The site on this L,D-transpeptidase family protein from Hyphomicrobiales poses a mixed chemical problem. Nonpolar and aromatic side chains from its helices and strands lie among arginines, glutamates and exposed backbone groups. A binder has to cover the greasy surface while offering partners to the polar groups it takes out of water. The target sequence is: SVKKAPPKLSSKMMAQMSVKSMRPESPVLVRIFKQESELEVWKIDKTGNYALLKTYPMCRWSGKLGPKMKTGDRQAPEGFYHVSAGMLNPNSQYYVSFNLGYPNRLESALGYTGEALMVHGACSSSGCYAMTDAQVGEIYAIVARALQGGQDRFQVQAYPFRMTARNMVAHRNDPNMPFWKTLKEGYDYFEVTR

The starting binder is a nanobody of 125 residues, numbered sequentially along the chain: DVQLVESGGGSVQAGGSLRLSCAASGKTSRIYIMGWFRQAPGKEREGVAAGRRYTGITYYADSVKGRFTVSLDNAENTVYLQMNSLKPEDTALYYCAAELLNFDLGPNYEDEYYWGQGTQVTVSS

Folding the sequences together gives this model.
Amino acid sequence: SVKKAPPKLSSKMMAQMSVKSMRPESPVLVRIFKQESELEVWKIDKTGNYALLKTYPMCRWSGKLGPKMKTGDRQAPEGFYHVSAGMLNPNSQYYVSFNLGYPNRLESALGYTGEALMVHGACSSSGCYAMTDAQVGEIYAIVARALQGGQDRFQVQAYPFRMTARNMVAHRNDPNMPFWKTLKEGYDYFEVTR
Amino acid sequence: DVQLVESGGGSVQAGGSLRLSCAASGKTSRIYIMGWFRQAPGKEREGVAAGRRYTGITYYADSVKGRFTVSLDNAENTVYLQMNSLKPEDTALYYCAAELLNFDLGPNYEDEYYWGQGTQVTVSS
């Protein structure tokens, strides 16, 4: 279908980046927390470390806490994903979107195209992680500029909840804990090294 | 690092079955996918089957769907390939592969994969 030009960074967002010493082209990283219904955008600042640019509330996300268990289960995924320029869609039926790269490199070498697991607009229940058009348009513009600036892929870290000690204790009896302990290793690595 | 050791290869008549296994050792906690590739003489290496750790999601090449089953034993860090209804064209060196969650935050992220040495499967007519 015919669509408007892709979203561009607003003057306001560029000012916010400037205040935080972040160039529009600097590398970006995204974190998602299901329980809290939040999406964070982080960018590298002048110190060379990731700093938080903005936290967005999500309208909806599909399913429940826990990883996607099978193709077609409409479960919002948990894991570490890497998104390249070709995975951005400025013409989504849900305004704009980017694919989380469900088929990883090994799966892609097997020839699977996978199932579309997306962050998208329209606050629709049909997506994996749904946001308002204004939110996703801004996020799209932010990540597109980082990719244009030389970042080959940006990482999306999707978690069941903020992986604090309190939340790990609160969920200690969940059958997903073995998987979540692996995710927490990545969570802690980012919290320490960013 | 991760070391992958395949076993279970051998010779079988067409229509027969074999079960391959691949045990992972070393830094196995980050493995999130294990799978199988094969390379026949004079051909490029091709993907066969893979499974995601903990979730049960599996992937199969079209040429093996319905005949091969991949499964993972997470406690033993082992992936299996049950091969049924074998055909001469399944003759190949079968390699185990594992992909690890890579937490690298660098600007030029690289996927982290490990390969086994391979186990030969020969299917005679």
């Amino acid at each position: 279908s015919v669509k408007k030009a892709p979203p561009k960074l607003s003057s306001k967002m560029m000012a916010q980046m400037s205040v935080k010493s972040m160039r529009p082209e600097s590398p970006v990283l995204v974190r998602i927390f299901k329980q809290e219904s939040e999406l964070e955008v982080w960018k590298i600042d002048k110190t060379g470390n990731y700093a938080l640019l903005k936290t967005y509330p999500m309208c909806r996300w599909s399913g429940k806490l826990g990883p996607k268990m099978k193709t077609g289960d409409r479960q919002a995924p948990e894991g570490f994903y890497h998104v390249s320029a070709g995975m951005l869609n400025p013409n989504s039926q849900y305004y704009v979107s980017f694919n989380l790269g469900y088929p990883n490199r090994l799966e892609s070498a097997l020839g699977y195209t996978g199932e579309a697991l997306m962050v998208h607009g329209a606050c629709s229940s049909s997506g994996c992680y749904a946001m308002t058009d204004a939110q996703v348009g801004e996020i799209y513009a932010i990540v597109a500029r980082a990719l244009q600036g030389g970042q080959d892929r940006f990482q999306v870290q999707a978690y069941p909840f903020r992986m604090t000690a309190r939340n790990m204790v609160a969920h200690r009896n969940d059958p997903n804990m073995p998987f979540w302990k692996t995710l927490k290793e990545g969570y802690d690595y980012f919290e320490v090294t960013r | 690092d991760v070391q992958l050791v395949e076993s279970g290869g051998g010779s079988v008549q067409a229509g027969g079955s074999l079960r391959l296994s691949c045990a992972a050792s070393g830094k196995t906690s980050r493995i999130y996918i294990m799978g199988w590739f094969r390379q026949a003489p004079g051909k490029e290496r091709e993907g066969v089957a893979a499974g995601r750790r903990y979730t049960g999601i599996t992937y199969y090449a079209d040429s093996v769907k319905g005949r091969f089953t991949v499964s993972l034993d997470n406690a033993e860090n082992t992936v299996y390939l049950q091969m049924n209804s074998l055909k001469p064209e399944d003759t190949a060196l079968y390699y185990c592969a594992a992909e690890l969650l890579n937490f690298d935050l660098g600007p030029n992220y690289e996927d982290e994969y490990y390969w086994g040495q391979g186990t030969q499967v020969t299917v005679s007519s």

All structures and outcomes here are a structural model's predictions, plausible but untested by experiment. Each variant is built on, and compared with, the best design so far, called the reference.

## Variant 1: Leu101→Trp

Our model estimates that Leu101→Trp, in the binder's CDR3 loop, boosts binding. Leucine only grazes target Phe80 and Thr182, whereas tryptophan lies against target Gly79 and Phe80. Binder Tyr54 also reaches target Thr182, and binder Asn102 gains a backbone hydrogen bond to target Gln155. The broad indole ring probably covers surface that leucine leaves open. This variant becomes the reference.

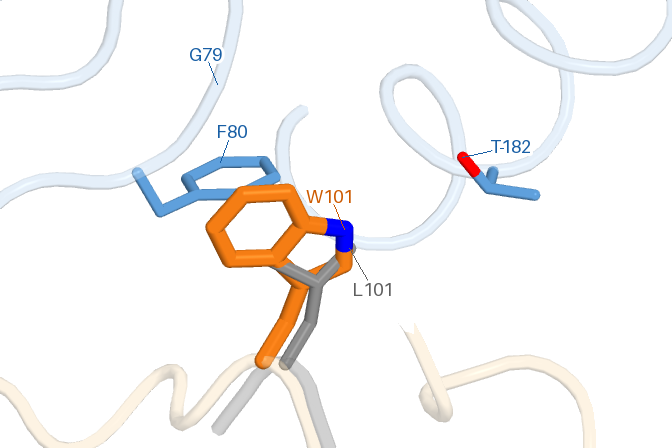
Leu101→Trp beside target Gly79, Phe80 and Thr182, with the old side chain gray, the new one orange and target residues blue. Here and below, any dashes link polar atoms that lie close in one sampled model; the text counts only contacts that most of the models share.

## Variant 2: Phe103→Leu

Once Phe103→Leu is made in CDR3, the predicted interaction with the target is severely undermined. Phenylalanine rests against target Phe80, Glu185, Gly186 and Tyr189. With leucine, the binder cannot be placed reliably, so there are no new contacts to compare. In the loop as it stands, the ring may help to seat the binder. The reference is unchanged.

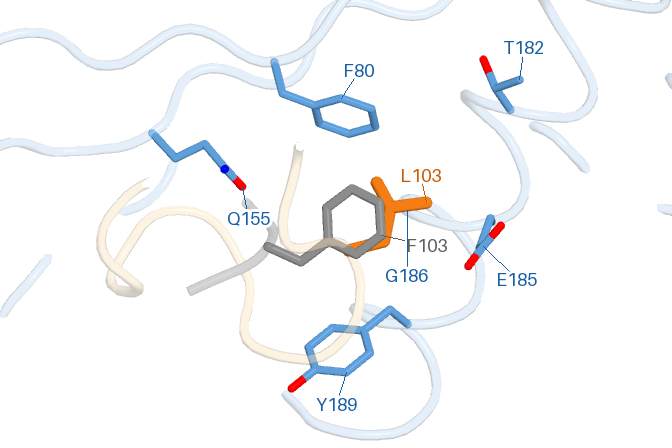
Phe103→Leu laid onto the earlier design's pose, near target Phe80, Glu185, Gly186 and Tyr189.

## Variant 3: Ala97→Ile/Gly106→Ile/Asp111→Ile

The Ala97→Ile/Gly106→Ile/Asp111→Ile variant's predicted affinity decreases sharply. Among these CDR3 positions, 97 touches target Leu106 both before and after, and 106 has no stable contact in either form. Asp111, however, forms salt bridges with target Arg105 and Arg153, and isoleucine holds neither. Binder Glu99 also loses a hydrogen bond to the target backbone. Lost charge pairing is a likely cause, though the three substitutions are not separated. None is kept.

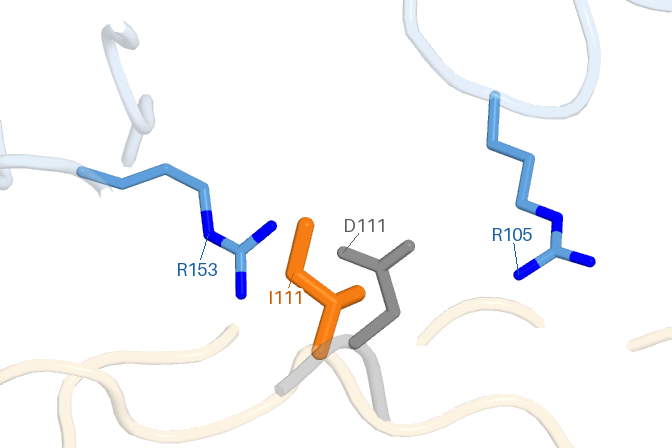
Asp111→Ile beside target Arg105 and Arg153.

## Variant 4: Tyr54→Glu

After Tyr54→Glu in CDR2, the binder is expected to show a large loss in affinity. Tyrosine covers target Pro178, Phe179 and Thr182, a largely nonpolar stretch of helix, while the glutamate variant has no dependable binding geometry. A carboxylate is costly to strip of water and probably finds little compensation here. Tyr54 stays.

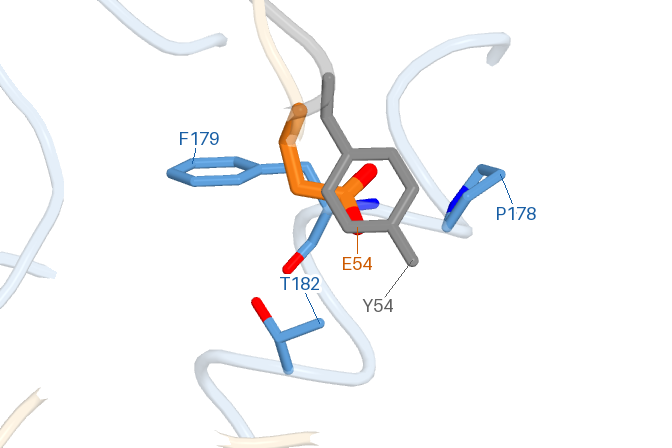
Tyr54→Glu laid onto the earlier design's pose, near target Pro178, Phe179 and Thr182.

## Variant 5: Asn102→Pro

Our model estimates that Asn102→Pro in CDR3 improves binding. Proline retains the backbone hydrogen bond to target Gln155 and adds contact with target Phe80, although binder Arg52 loses touch with target Tyr102. Its ring supplies nonpolar surface and restricts the backbone, which may hold the loop nearer its bound shape. The new reference carries Trp101 and Pro102.

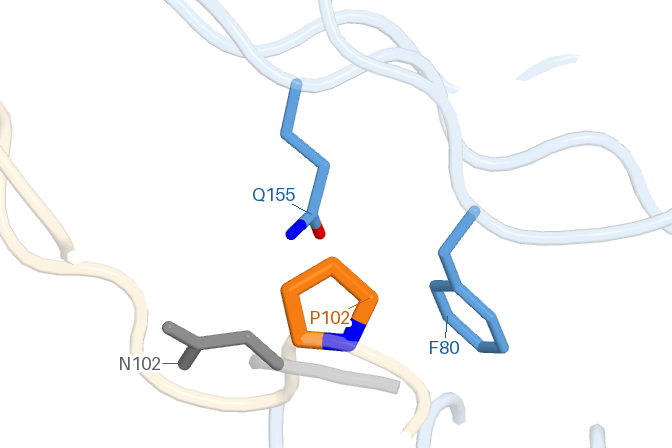
Asn102→Pro beside target Phe80 and Gln155.

## Variant 6: Trp101→Leu/Tyr109→Phe/Tyr113→Ile

Once Trp101→Leu/Tyr109→Phe/Tyr113→Ile is introduced in CDR3, the modelled interaction is greatly weakened. Leucine keeps target Phe80 and Leu183 and adds Thr182, but gives up Gly79 and Phe179. Binder Phe109 preserves the backbone hydrogen bond to target Arg153, and binder Ile113 still meets target Arg105. Removing the indole plausibly contributes, but this variant cannot apportion the loss. All three substitutions are dropped.

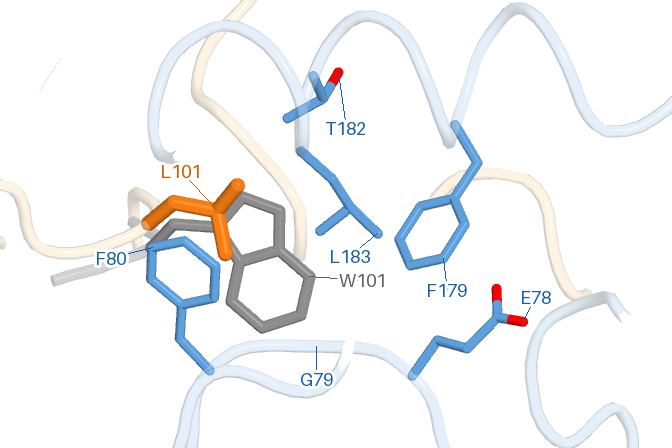
Trp101→Leu among target Gly79, Phe80, Phe179, Thr182 and Leu183.

## Variant 7: Glu99→Phe

The Glu99→Phe variant's computed affinity falls steeply. This CDR3 glutamate sits against target Asn104 and Leu106 and accepts a hydrogen bond from the backbone of target Arg105. With phenylalanine, no convincing complex emerges. The ring cannot accept that bond and may also be too bulky for the space. Glu99 is retained.

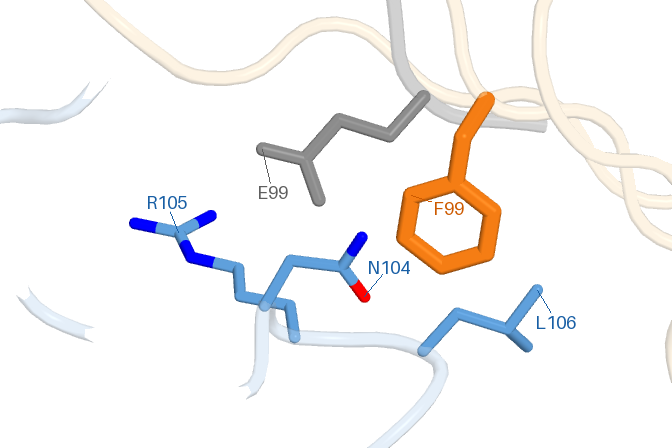
Glu99→Phe beside target Asn104, Arg105 and Leu106.

## Variant 8: Trp101→Tyr

After Trp101→Tyr, the binder is predicted to lose affinity relative to the reference. Tyrosine still meets target Gly79, Phe80 and Leu183, but exchanges Phe179 for Thr182. Binder Tyr54 and Pro102 lose their contacts with target Thr182 and Phe80, respectively. Aromatic character alone seems insufficient, perhaps because one ring cannot span both target phenylalanines. The reference keeps tryptophan.

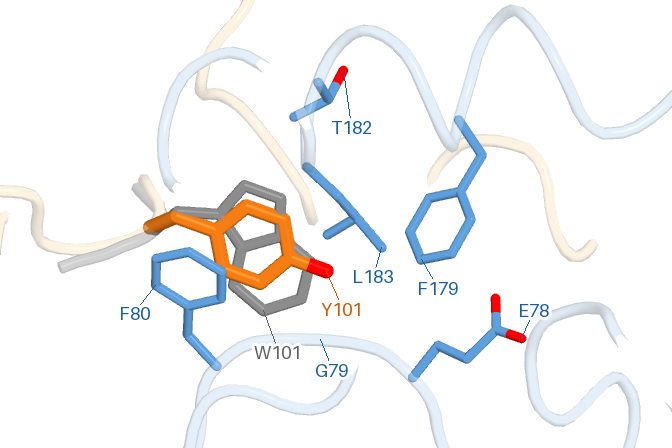
Trp101→Tyr among target Gly79, Phe80, Phe179, Thr182 and Leu183.

## Variant 9: Trp101→Leu

Our model estimates that Trp101→Leu on its own diminishes binding. Leucine touches only target Phe80 and Thr182, relinquishing Gly79, Phe179 and Leu183, which again suggests that the indole's reach matters. The loss is smaller than in variant 6, so the substitutions at binder positions 109 and 113, singly or together, probably add to the cost there. The reference stands.

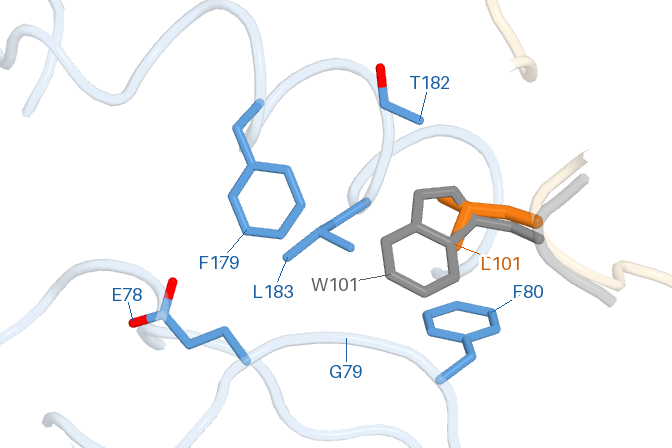
Trp101→Leu with target Glu78, Gly79, Phe80, Phe179, Thr182 and Leu183.

## Variant 10: Phe103→Arg

Once Phe103→Arg is made, the predicted interaction is weakened. Of phenylalanine's four target partners, arginine keeps only Tyr189, and it forms no salt bridge with nearby target Glu185. The backbone hydrogen bond to target Gln155 passes from binder Pro102 to Asp104, suggesting that the loop shifts. A flexible, charged side chain appears a poor match for this surface, and it is not adopted.

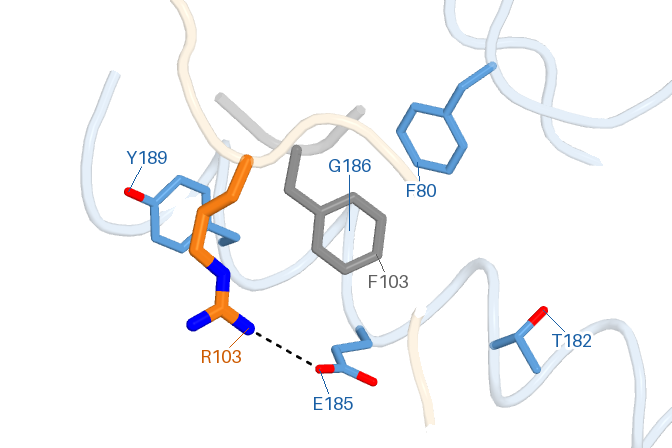
Phe103→Arg near target Phe80, Glu185, Gly186 and Tyr189.

## Variant 11: Tyr109→Arg

The Tyr109→Arg variant's predicted affinity decreases. The backbone hydrogen bond to target Arg153 survives, but tyrosine's packing against target Arg153 and Gln155 disappears. Binder Leu105 also loses its backbone hydrogen bond to target Tyr50. Reduced packing and a positive charge beside the target's arginine could both contribute. Tyr109 remains.

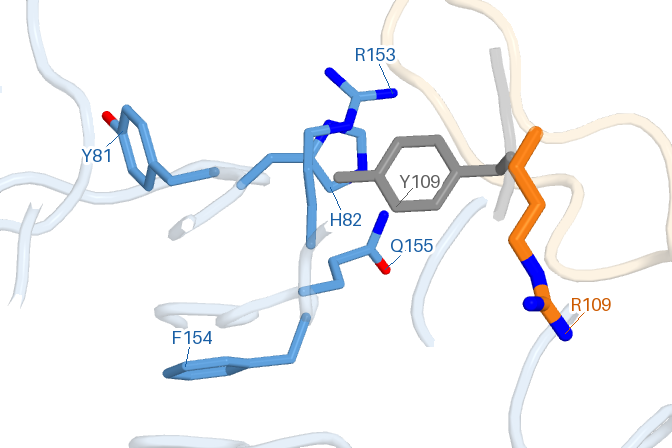
Tyr109→Arg beside target His82, Arg153 and Gln155.

## Variant 12: Ala50→Asp/Pro102→Phe/Phe103→Tyr

After Ala50→Asp/Pro102→Phe/Phe103→Tyr, the binder is expected to suffer a large loss in affinity. In the reference, Ala50 in CDR2 just brushes target Leu110, while Pro102 and Phe103 share target Phe80. The variant's placement is too uncertain to assign contacts. A charge beside leucine, a less constrained loop or an added hydroxyl could each be responsible. None of these substitutions is carried forward.

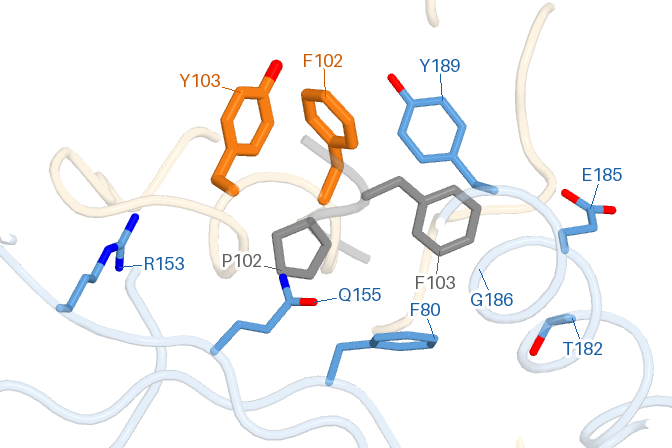
Pro102→Phe/Phe103→Tyr laid onto the earlier design's pose, near target Phe80, Gln155, Glu185 and Tyr189.

## Variant 13: Tyr109→Leu

Our model estimates that Tyr109→Leu leaves binding about the same. Leucine keeps the backbone hydrogen bond and the contacts with target Arg153 and Gln155, and adds target His82 and Phe154. Losses elsewhere, including binder Leu105's bond to target Tyr50, may offset these additions. Position 109 seems to need packing more than aromaticity. With no clear gain, the reference keeps tyrosine.

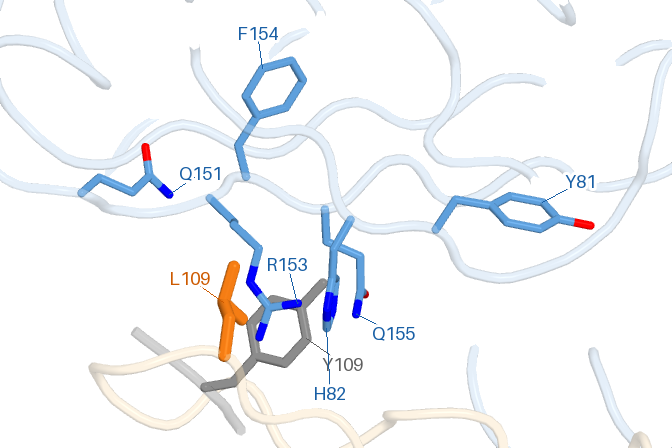
Tyr109→Leu beside target His82, Arg153, Phe154 and Gln155.

## Variant 14: Phe103→Leu

Once Phe103→Leu is made in the current reference, the predicted interaction is strengthened. Leucine retains target Glu185 and Tyr189 but releases Phe80 and Gly186. Meanwhile, binder Arg30 in CDR1 gains a salt bridge with target Glu185 and binder Trp101 reaches target Thr182, although binder Pro102 loses its bond to target Gln155.

The same substitution is strongly unfavorable in variant 2, whose sequence differs only in having asparagine at 102. Proline, which itself touches target Phe80, may make the neighboring phenyl ring dispensable and let the binder settle differently. Leu103 joins the reference.

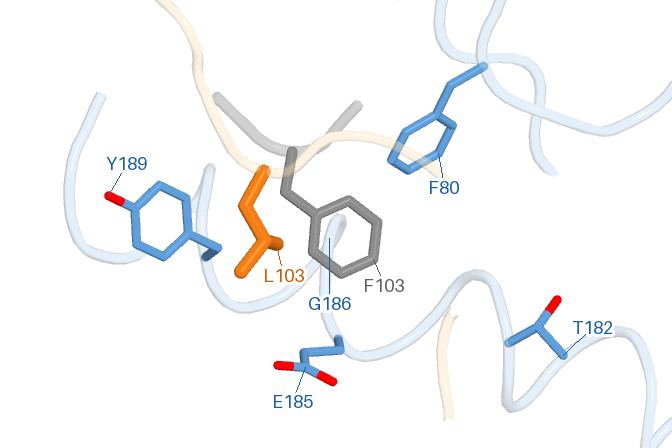
Phe103→Leu near target Phe80, Thr182, Glu185, Gly186 and Tyr189.

## Variant 15: Tyr32→Phe/Tyr59→His/Leu105→Pro

The Tyr32→Phe/Tyr59→His/Leu105→Pro variant's computed affinity increases. In CDR1, Phe32 stays against target Asn104 without tyrosine's hydrogen bond, and binder Arg52 now bonds to that asparagine. In CDR2, His59 reproduces tyrosine's hydrogen bond to target Glu107 and its contact with target Tyr112. In CDR3, Pro105 keeps target Tyr189, Phe190 and the backbone bond to Tyr50, while adding target Leu29. A second proline may further steady the loop, but the gain belongs to the set as a whole. All three enter the reference.

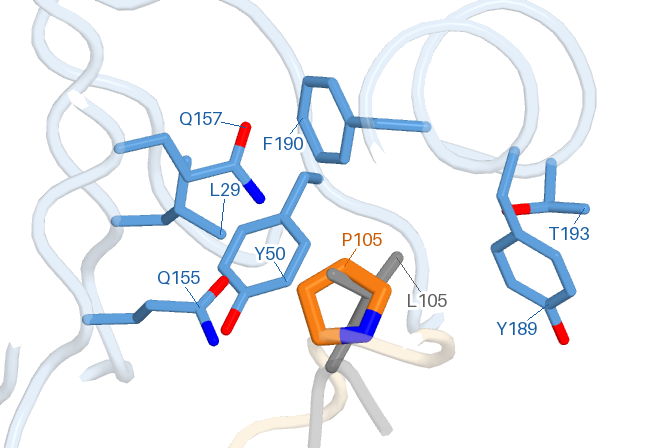
Leu105→Pro among target Leu29, Tyr50, Tyr189 and Phe190.

## Variant 16: Asp111→Asn

After Asp111→Asn, the binder is predicted to show lower affinity than the reference. Aspartate's salt bridges with target Arg105 and Arg153 vanish, and asparagine makes no lasting contact. Because the two side chains are nearly the same size, this points to charge as the important property, consistent with variant 3. Asp111 is kept.

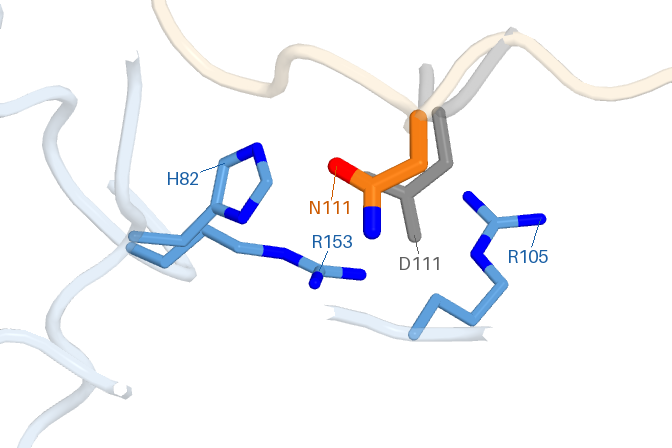
Asp111→Asn beside target His82, Arg105 and Arg153.

## What the target favors

The best design is variant 15, which is predicted to bind far better than the start and has a confidently modelled interface. It carries Tyr32→Phe/Tyr59→His/Leu101→Trp/Asn102→Pro/Phe103→Leu/Leu105→Pro, giving the sequence: DVQLVESGGGSVQAGGSLRLSCAASGKTSRIFIMGWFRQAPGKEREGVAAGRRYTGITHYADSVKGRFTVSLDNAENTVYLQMNSLKPEDTALYYCAAELWPLDPGPNYEDEYYWGQGTQVTVSS

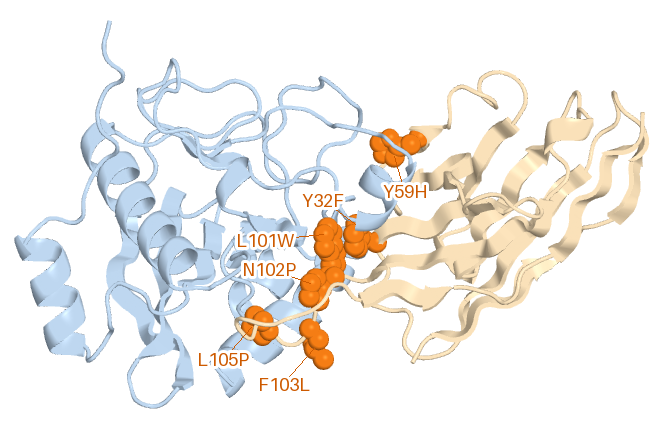
The final complex, with the target pale blue, the binder pale orange and side chains that differ from the start as orange spheres.

The predictions favor a CDR3 that presents broad nonpolar surface, probably helped by a constrained backbone. Tryptophan at 101 spans target Phe80 and Phe179 and outperforms leucine and tyrosine. Proline suits 102, and leucine is preferred to phenylalanine at 103 only with that proline present, so a rejected substitution can merit another try after its neighbor changes. Binder Pro105 covers target Leu29, Tyr189 and Phe190, but is supported only together with binder Phe32 and His59. Position 109 accepts tyrosine or leucine, and binder Tyr54 provides cover for the helix around target Phe179.

Beside this core, the predictions favor two binder carboxylates: Glu99 against the backbone of target Arg105 and Leu106, and Asp111 paired with target Arg105 and Arg153. They argue against removing either one, and against putting charge where the binder packs, as with glutamate at 54 or arginine at 103 or 109.